Engineer: The target is the sulfur reduction protein DsrE from Thermoplasmatales: MKVVIQVSEKEKIPMGNIVGTHIAVLKDVETVEVVFLESAIIATTHEDMIKPLLEDKKIIVMACRTSMEMNNIKETDLVKGVSATPMGGFIEIVRRQQEGWYYIHV

The starting antibody Fv is: VH: EVQLVESGGGLVQPGGSLRLSCAASGFNVGLYEMHWVRQAPGKGLEWVGALYGIDKAYYNSNLKSRFTISRDTSKNTVYLQMNSLRAEDTAVYYCARINTDLPGNSLGYWGQGTLVTVSS VL: DIQMTQSPSSLSASVGDRVTITCRASESISHLLSWYQQKPGKAPKLLIYNADYLESGVPSRFSGSGSGTDFTLTISSLQPEDFATYYCKQSGDYVWTFGQGTKVEIK

Co-folded model of the target and the binder:
């Protein structure tokens, strides 16, 4: 089972870490992807805000490319282990659901 | 299964034009970043460009004026239009897709390549 | 465009040797570097992504290191199947560039 988690609000960053890590503990979960968008994009440049996600090998951390552009965040500003979405963050979420991933909005 | 198959290569005269095709299966080309990479005989890899969205593309600055990348989602196909061809454009042209399961924007899926020869 | 300078351009080595290949970027690309292996007549194959993360199915004798501008690919004990050409590639900007390649040959 694979799960994609949307975190769009800055105040939801702590819950995004909790939900991501707790779902990753489940034995039937193969991969968890956490996508930070909108005001939550600041998490992707501050390691201390997302360290639990970065330390779990089941977890992929993604930064919405559109939100990065709107906030003048370059790919080289991202914390190591975070990737920019290939296109936009909502397109990323649609793509994962088309691949059969489960969706959670935090 | 992801597959990429390039076609449209061949012999072309200097100054001519050629359009390469990359037929994709196993995914929707409209939802993925698609790249072209070329390799002249006996030489290294050279990035040609990438298509990020419907109308957003970036190119190797030396090729930008002559090469255009596009896609037709109804045919699940990506194109490389090459104009004003020169002898130095002789190469195998690869179509590639990013690996979306890995951080760091890596090219995980490659076609077999198609040869373009620019010669009088 | 960000220039990638790869060295050496070629090297000769024996089975069992430790091989080191370097790439230098003209400006900081943070950790956004990948390494590819290519054998004659074949498309490139991804080995290392994000500077030091090993792709699935790649033998553990391969490792990557570095950040910023200086990066290294290491093969700890060269095997017969490792004779190939190796390329680094930066993705620190929308315009990507490969290093010139390093051909690893039998001594």
């Amino acid at each position: 089972m694979k799960v994609v988690i949307q975190v769009s609000e800055k105040e939801k960053i702590p819950m995004g870490n909790i939900v991501g890590t707790h779902i990753a503990v489940l034995k039937d979960v193969e991969t968890v992807e956490v996508v930070f968008l909108e005001s939550a994009i600041i998490a992707t440049t501050h390691e201390d805000m997302i360290k639990p996600l970065l330390e779990d090998k089941k977890i992929i951390v993604m930064a919405c490319r559109t939100s990065m552009e709107m906030n003048n965040i370059k790919e080289t500003d991202l914390v190591k282990g975070v990737s920019a979405t290939p296109m936009g963050g909502f397109i990323e979420i649609v793509r994962r659901q088309q691949e059969g991933w489960y969706y959670i909005h935090v | 299964e992801v597959q990429l198959v390039e076609s449209g290569g061949g012999l072309v005269q200097p100054g001519g034009s050629l359009r390469l095709s990359c037929a994709a299966s196993g995914f929707n080309v409209g939802l993925y970043e698609m790249h072209w990479v070329r390799q002249a005989p006996g030489k290294g890899l050279e990035w040609v460009g990438a298509l990020y969205g419907i109308d957003k593309a970036y190119y190797n600055s030396n090729l930008k004026s002559r090469f255009t990348i596009s896609r037709d989602t109804s045919k699940n196909t990506v194109y490389l239009q090459m104009n004003s061809l020169r002898a130095e454009d002789t190469a195998v042209y690869y179509c590639a897709r990013i690996n979306t399961d890995l951080p760091g924007n890596s090219l995980g899926y490659w076609g077999q390549g198609t040869l373009v020869t620019v010669s009088s | 465009d960000i220039q990638m300078t790869q060295s050496p351009s070629s090297l000769s080595a024996s089975v069992g040797d430790r091989v080191t290949i370097t790439c230098r970027a003209s400006e900081s690309i943070s950790h956004l570097l990948s390494w590819y292996q290519q054998k004659p007549g074949k498309a490139p194959k991804l080995l290392i992504y994000n500077a030091d993360y090993l792709e699935s199915g790649v033998p553990s004798r391969f490792s990557g290191s570095g950040s910023g501008t200086d990066f290294t690919l290491t093969i700890s004990s060269l095997q017969p199947e490792d004779f190939a050409t190796y390329y680094c590639k930066q993705s620190g900007d929308y315009v990507w560039t490969f290093g010139q390649g390093t051909k690893v040959e039998i001594k």

All structures and binding outcomes here come from computation, not measurement.

With each chain numbered sequentially, if we swap in VH Leu31Ile, does the predicted hold on the target change?

Analyst: Yes, it is predicted to loosen. Both side chains rest against the target's Arg95, so the contacts don't explain the loss. Isoleucine branches closer to the backbone and may fit this loop less comfortably.

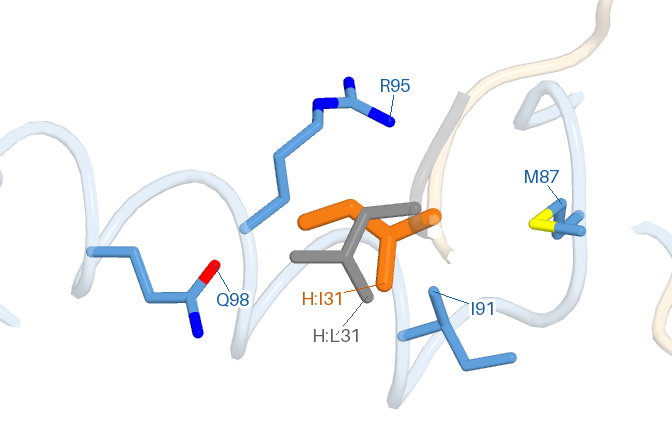
VH Leu31Ile near target Ile91 and Arg95, with the old side chain gray, the new one orange and target residues blue. These views use one predicted model apiece and draw its polar contacts as dashes; the text goes by what most predictions agree on, which may be fewer bonds.

Engineer: Is the candidate with VH Gly53Gln and Gly104Asp plus VL Leu32Ala and Asn50Ala a stronger or weaker binder than the parent sequence?

Analyst: Much weaker, by prediction, with no reliable placement on the target. In the parent sequence, VH Gly104 makes a backbone hydrogen bond to target Ser83, and VL Leu32 lies against target Glu75 and Thr76. The other positions only graze the surface. Losing glycine's flexibility or leucine's bulk could hurt, but neither is isolated.

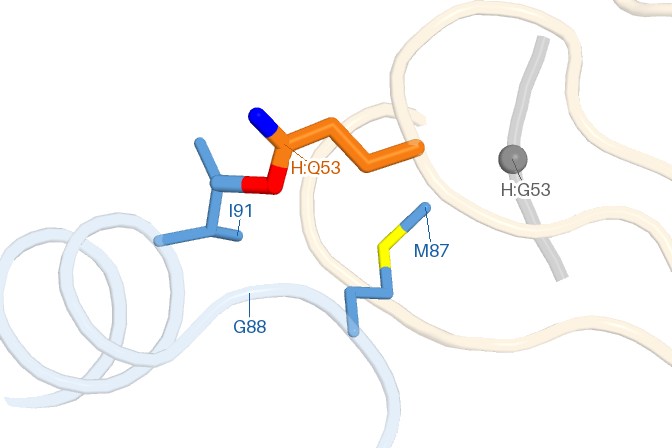
VH Gly53Gln near target Met87, Gly88 and Ile91.

Engineer: What do VH Tyr32Arg and Leu102Phe with VL Leu32Arg and Tyr53Gln do to binding?

Analyst: They greatly weaken predicted binding, leaving the docking uncertain. VH Tyr32 normally leans on target Arg95 and hydrogen-bonds to target Glu99, so an arginine there might be repelled by Arg95. Replacing VL Leu32 is another suspect, while the remaining positions had only slight contact.

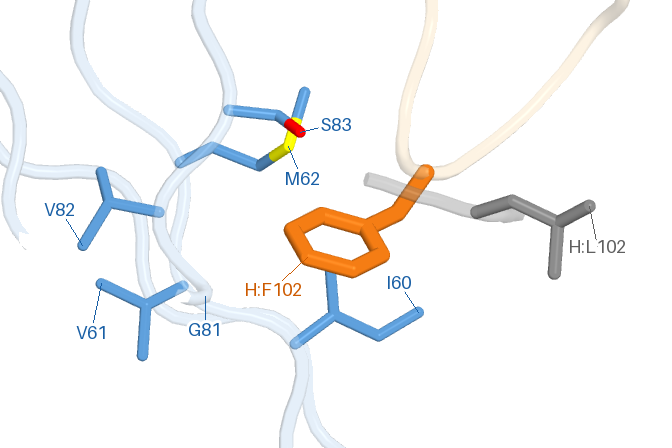
VH Leu102Phe near target Ile60, Met62 and Ser83.

Engineer: Quick check on VH Glu33Asp: gain, loss or wash?

Analyst: A predicted wash. Glutamate skims the target's Arg65 and Pro86, while the shorter aspartate settles against Pro86. The charge is unchanged, and the closer packing apparently adds little, so the parent sequence stays.

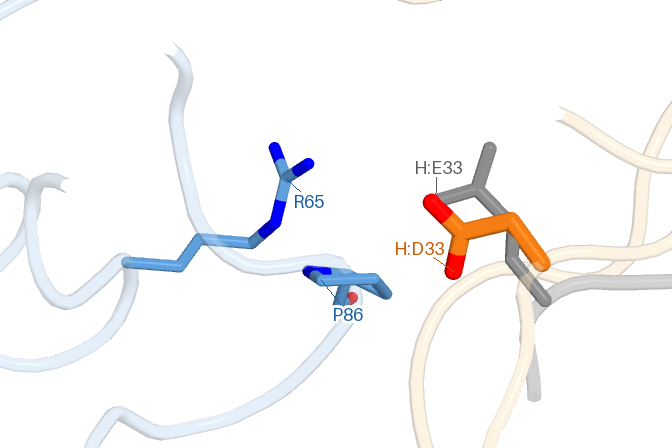
VH Glu33Asp near target Arg65 and Pro86.

Engineer: Which way does affinity move with VH Glu33Gln and Leu102Gln plus VL Ser91Asn and Gly92Ala?

Analyst: Sharply upward in the prediction, and this becomes the parent sequence. VH Gln33 packs against target Pro86 and hydrogen-bonds to its backbone. An amide can donate to a backbone carbonyl, which a carboxylate cannot. That may contribute, though the changes share the credit. VH Gln102 has no lasting contact, and the VL positions remain peripheral.

The VH CDR-H3 loop also rearranges its bonds. VH Pro103 replaces VH Gly104 as the backbone partner of target Ser83, and VH Asn105 switches from target Glu75 to the backbone of target Ala84. VH Asp101 loses its salt bridge to target Arg96.

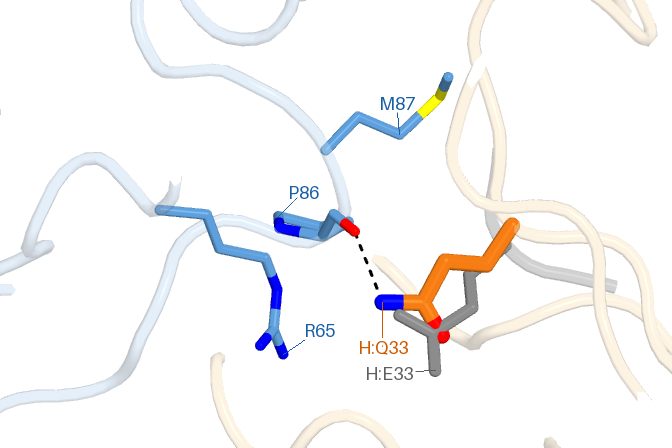
VH Glu33Gln near target Arg65, Pro86 and Met87.

Engineer: Does the candidate with VH Ile54Pro and VL His31Ser bind less well than the parent sequence?

Analyst: No, it is predicted to bind better, and both changes carry forward. VH position 54 makes no consistent contact before or after, and VL Ser31 gives up histidine's light touch on target Lys80 and Val82. These contacts don't explain the gain, though proline might steady its loop.

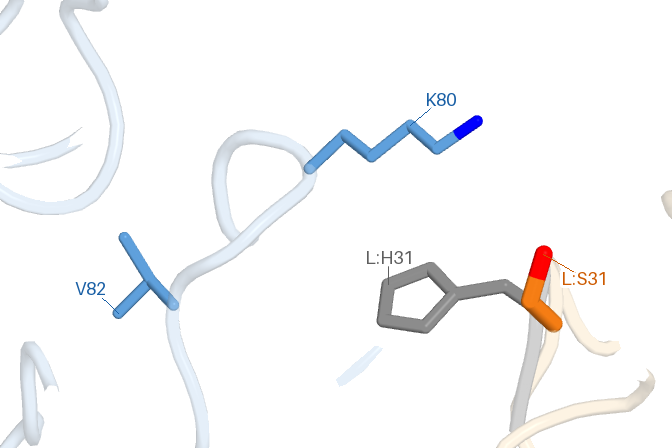
VL His31Ser near target Lys80 and Val82.

Engineer: If we swap in VH Ile98Phe and VL Asn50Asp, does the binder hold on differently?

Analyst: Yes, its predicted hold is far weaker. Phenylalanine meets target Pro86 just as isoleucine does, and VL position 50 shifts from brushing target Ser83 to brushing target Lys80. VH Asn105 trades the backbone of target Ala84 for target Glu75, while VH Gly104 regains its bond to Ser83. The larger ring may displace the loop, but the aspartate could also be responsible.

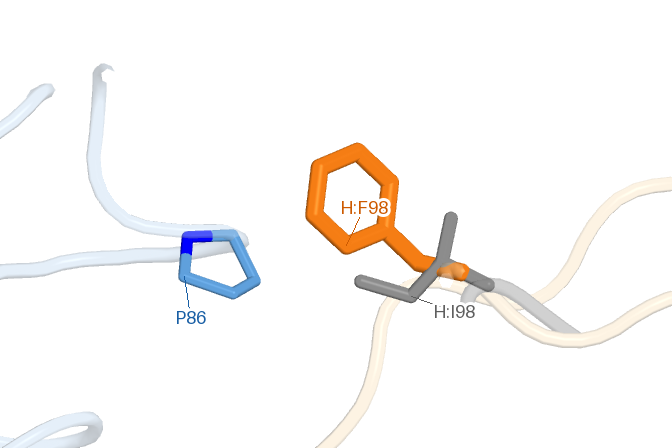
VH Ile98Phe beside target Pro86.

Engineer: Is VL Ser28Asp stronger or weaker than the parent sequence?

Analyst: Neither; it is predicted to be about on par, and is not kept. Both residues only skirt target Thr76, so the added charge probably has little to act on.

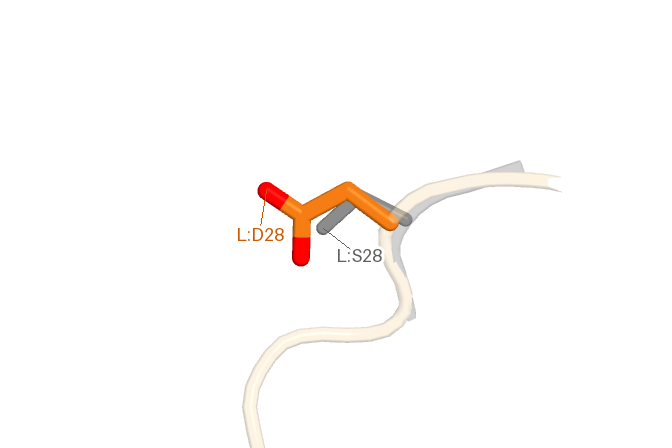
VL Ser28Asp, with no target residue close enough to be drawn.

Engineer: What does VH Thr100Asp do to binding?

Analyst: It weakens predicted binding. Threonine packs against target Arg95 and makes a backbone hydrogen bond with target Arg96. Aspartate loses these and sits close to target Glu99. Despite the nearby arginines, the acid probably meets repulsion here.

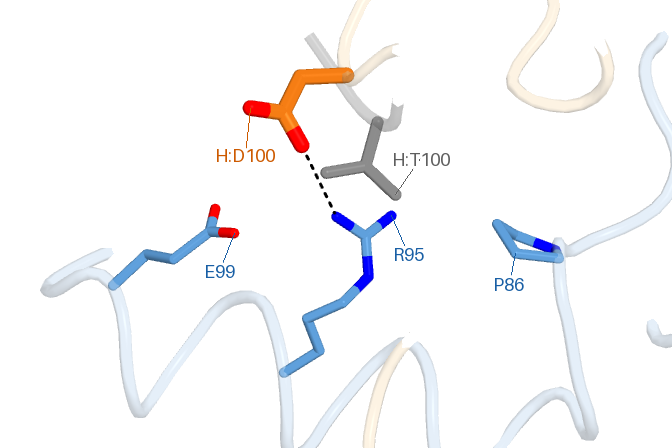
VH Thr100Asp near target Pro86, Arg95 and Glu99.

Engineer: Gain, loss or wash for VH Gln33Ile, Lys56Val and Pro103Ile with VL Ser30Pro?

Analyst: A large predicted loss, with no dependable bound structure. Nonpolar side chains cannot supply VH Gln33's hydrogen bond to target Pro86 or VH Lys56's salt bridge to target Glu69. The proline changes could also reshape loops, including where VL Ser30 rests on target Thr76. Their effects can't be separated.

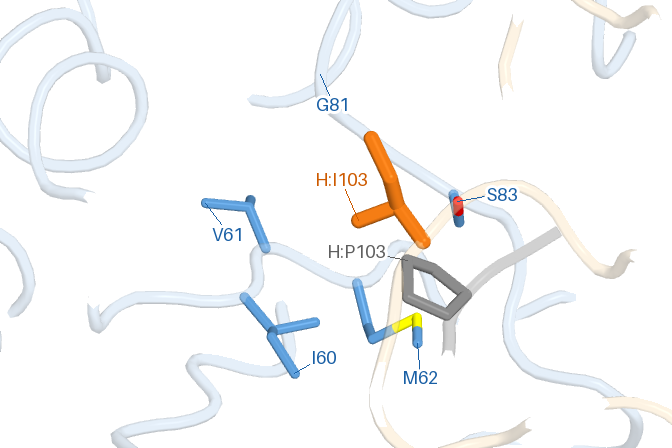
VH Pro103Ile near target Ile60, Met62 and Ser83.

Engineer: Which way does affinity move with VH Asn105Tyr and VL Ser28Tyr, Ala92Pro and Tyr94Glu?

Analyst: Steeply downward in the prediction. VH Tyr105 keeps the bond to target Ala84 and spreads over target Met62 and Ser83 through Pro86. VL Tyr28 and Pro92 both press on target Thr76. However, VL Glu94 loses tyrosine's packing on target Arg65 and its hydrogen bond to target Glu69. That loss may outweigh the added packing, or the new bulk may itself fit poorly.

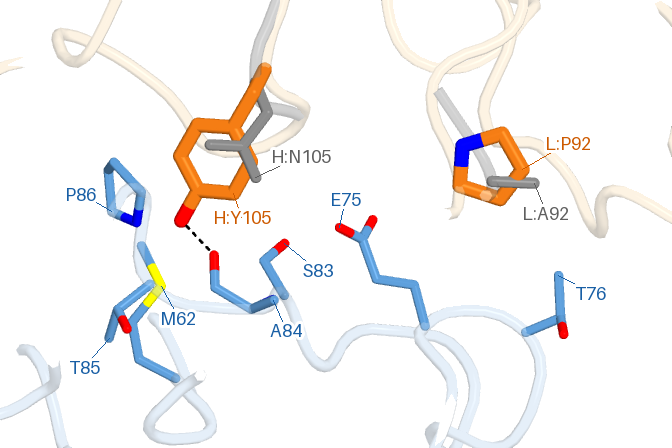
VH Asn105Tyr and VL Ala92Pro near target Met62, Thr76, Ala84 and Pro86.

Engineer: Does VH Tyr32Asp bind less well than the parent sequence?

Analyst: No, predicted binding improves, making this the parent sequence. Tyrosine's packing on target Arg95 gives way to a salt bridge. Charge pairing is the likely reason, consistent with the poor showing of the candidate carrying arginine here. VH Asn28 also gains a hydrogen bond to target Gln98, and VH Leu31 reaches target Ile91. VH Arg97 comes near target Arg95, a repulsion the aspartate may soften.

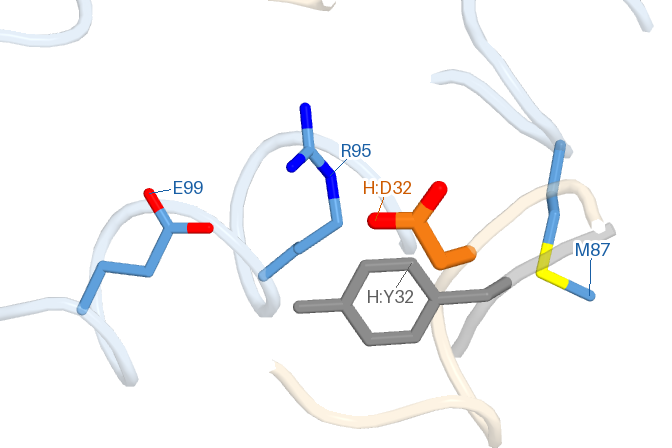
VH Tyr32Asp near target Met87, Arg95 and Glu99.

Engineer: If we swap in VH Gln33Tyr and VL Tyr53Asp, does the hold change?

Analyst: Yes, it is predicted to slacken. VH Tyr33 covers target Pro86 and Met87 but lacks glutamine's backbone bond. VL Asp53 loses tyrosine's packing on target Lys80 without forming a salt bridge. VH Tyr52, Ile98 and Pro103 also stop packing on target Arg65, Pro86 and Gly81, respectively. Either change could be unsettling the wider fit.

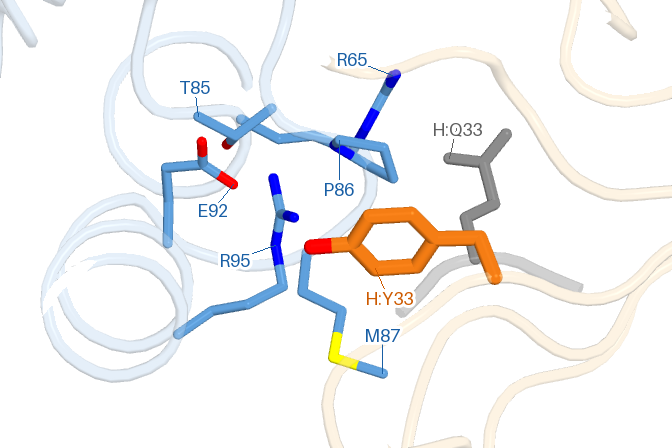
VH Gln33Tyr near target Arg65, Pro86 and Met87.

Engineer: Is VH Gln102Phe with Gly104Gln stronger or weaker?

Analyst: Weaker, as modelled. Phenylalanine merely grazes target Ile60, much as glutamine does, and VH Gln104 loses glycine's backbone bond to target Ser83. VH Pro103 takes over that bond and packs on Ile60, while VH Asn105 moves from target Ala84 to target Glu75. VH Asp101's salt bridge to target Arg96, which has returned in the parent sequence, breaks. The loop may need glycine's flexibility, though this pair can't establish that.

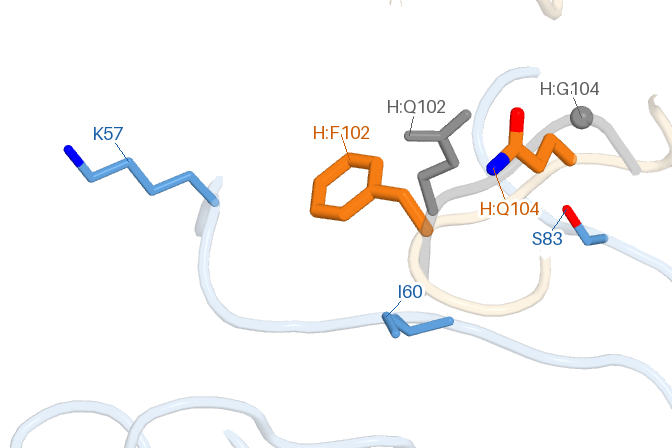
VH Gln102Phe and Gly104Gln near target Lys57, Ile60 and Ser83.

Engineer: What does VH Thr100Gln do to binding?

Analyst: It weakens predicted binding. Glutamine retains threonine's packing and hydrogen bond with target Arg95 and the backbone bond with target Arg96, and adds contact with target Pro86. Yet VH Asp32 loses its salt bridge to Arg95. Together with the aspartate result, this suggests that the site suits a small, neutral side chain.

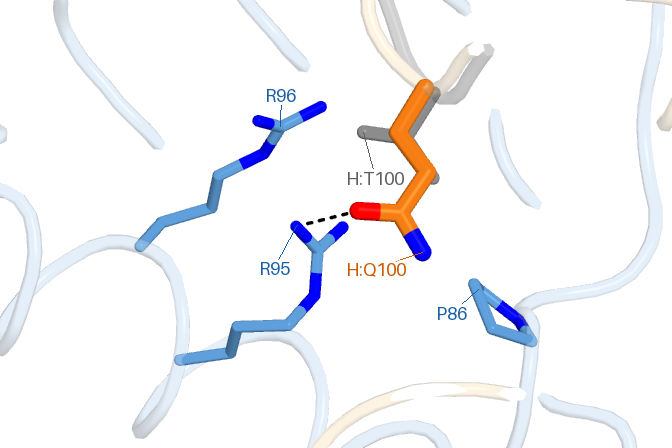
VH Thr100Gln near target Pro86, Arg95 and Arg96.

Engineer: Which design comes out best overall?

Analyst: The one carrying VH Tyr32Asp, Glu33Gln, Ile54Pro and Leu102Gln with VL His31Ser, Ser91Asn and Gly92Ala. It is predicted to bind far better than the start, with a confidently modelled interface.

Its sequence is: VH: EVQLVESGGGLVQPGGSLRLSCAASGFNVGLDQMHWVRQAPGKGLEWVGALYGPDKAYYNSNLKSRFTISRDTSKNTVYLQMNSLRAEDTAVYYCARINTDQPGNSLGYWGQGTLVTVSS VL: DIQMTQSPSSLSASVGDRVTITCRASESISSLLSWYQQKPGKAPKLLIYNADYLESGVPSRFSGSGSGTDFTLTISSLQPEDFATYYCKQNADYVWTFGQGTKVEIK

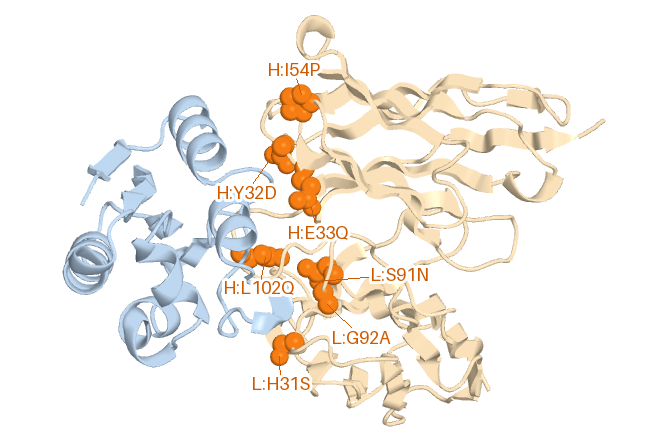
The final complex, with the target pale blue, the binder pale orange and side chains that differ from the start as orange spheres.

Engineer: What does this target want from a binder?

Analyst: At the target's helical Arg95 and Arg96, the predictions favor well-placed acids, VH Asp32 and Asp101, alongside VH Leu31 and the small, neutral VH Thr100. Single changes support positions 31, 32 and 100 directly.

The rest is inferred from contacts and grouped changes. The target loop from Ser83 to Pro86 appears to suit backbone hydrogen bonds from VH Gln33, Gly104 and Asn105, plus compact packing from VH Ile98. Target Glu69 pairs with positive VH Lys56 and the hydroxyl of VL Tyr94, whose ring joins VH Tyr52 against target Arg65. Target Lys80 takes the acid VL Asp52 and the ring of VL Tyr53, while nonpolar VL Leu32 covers target Glu75 and Thr76.

The predictions argue against an acid at VH position 100, near target Glu99, and against added bulk that gains contact at the cost of an existing salt bridge or backbone bond.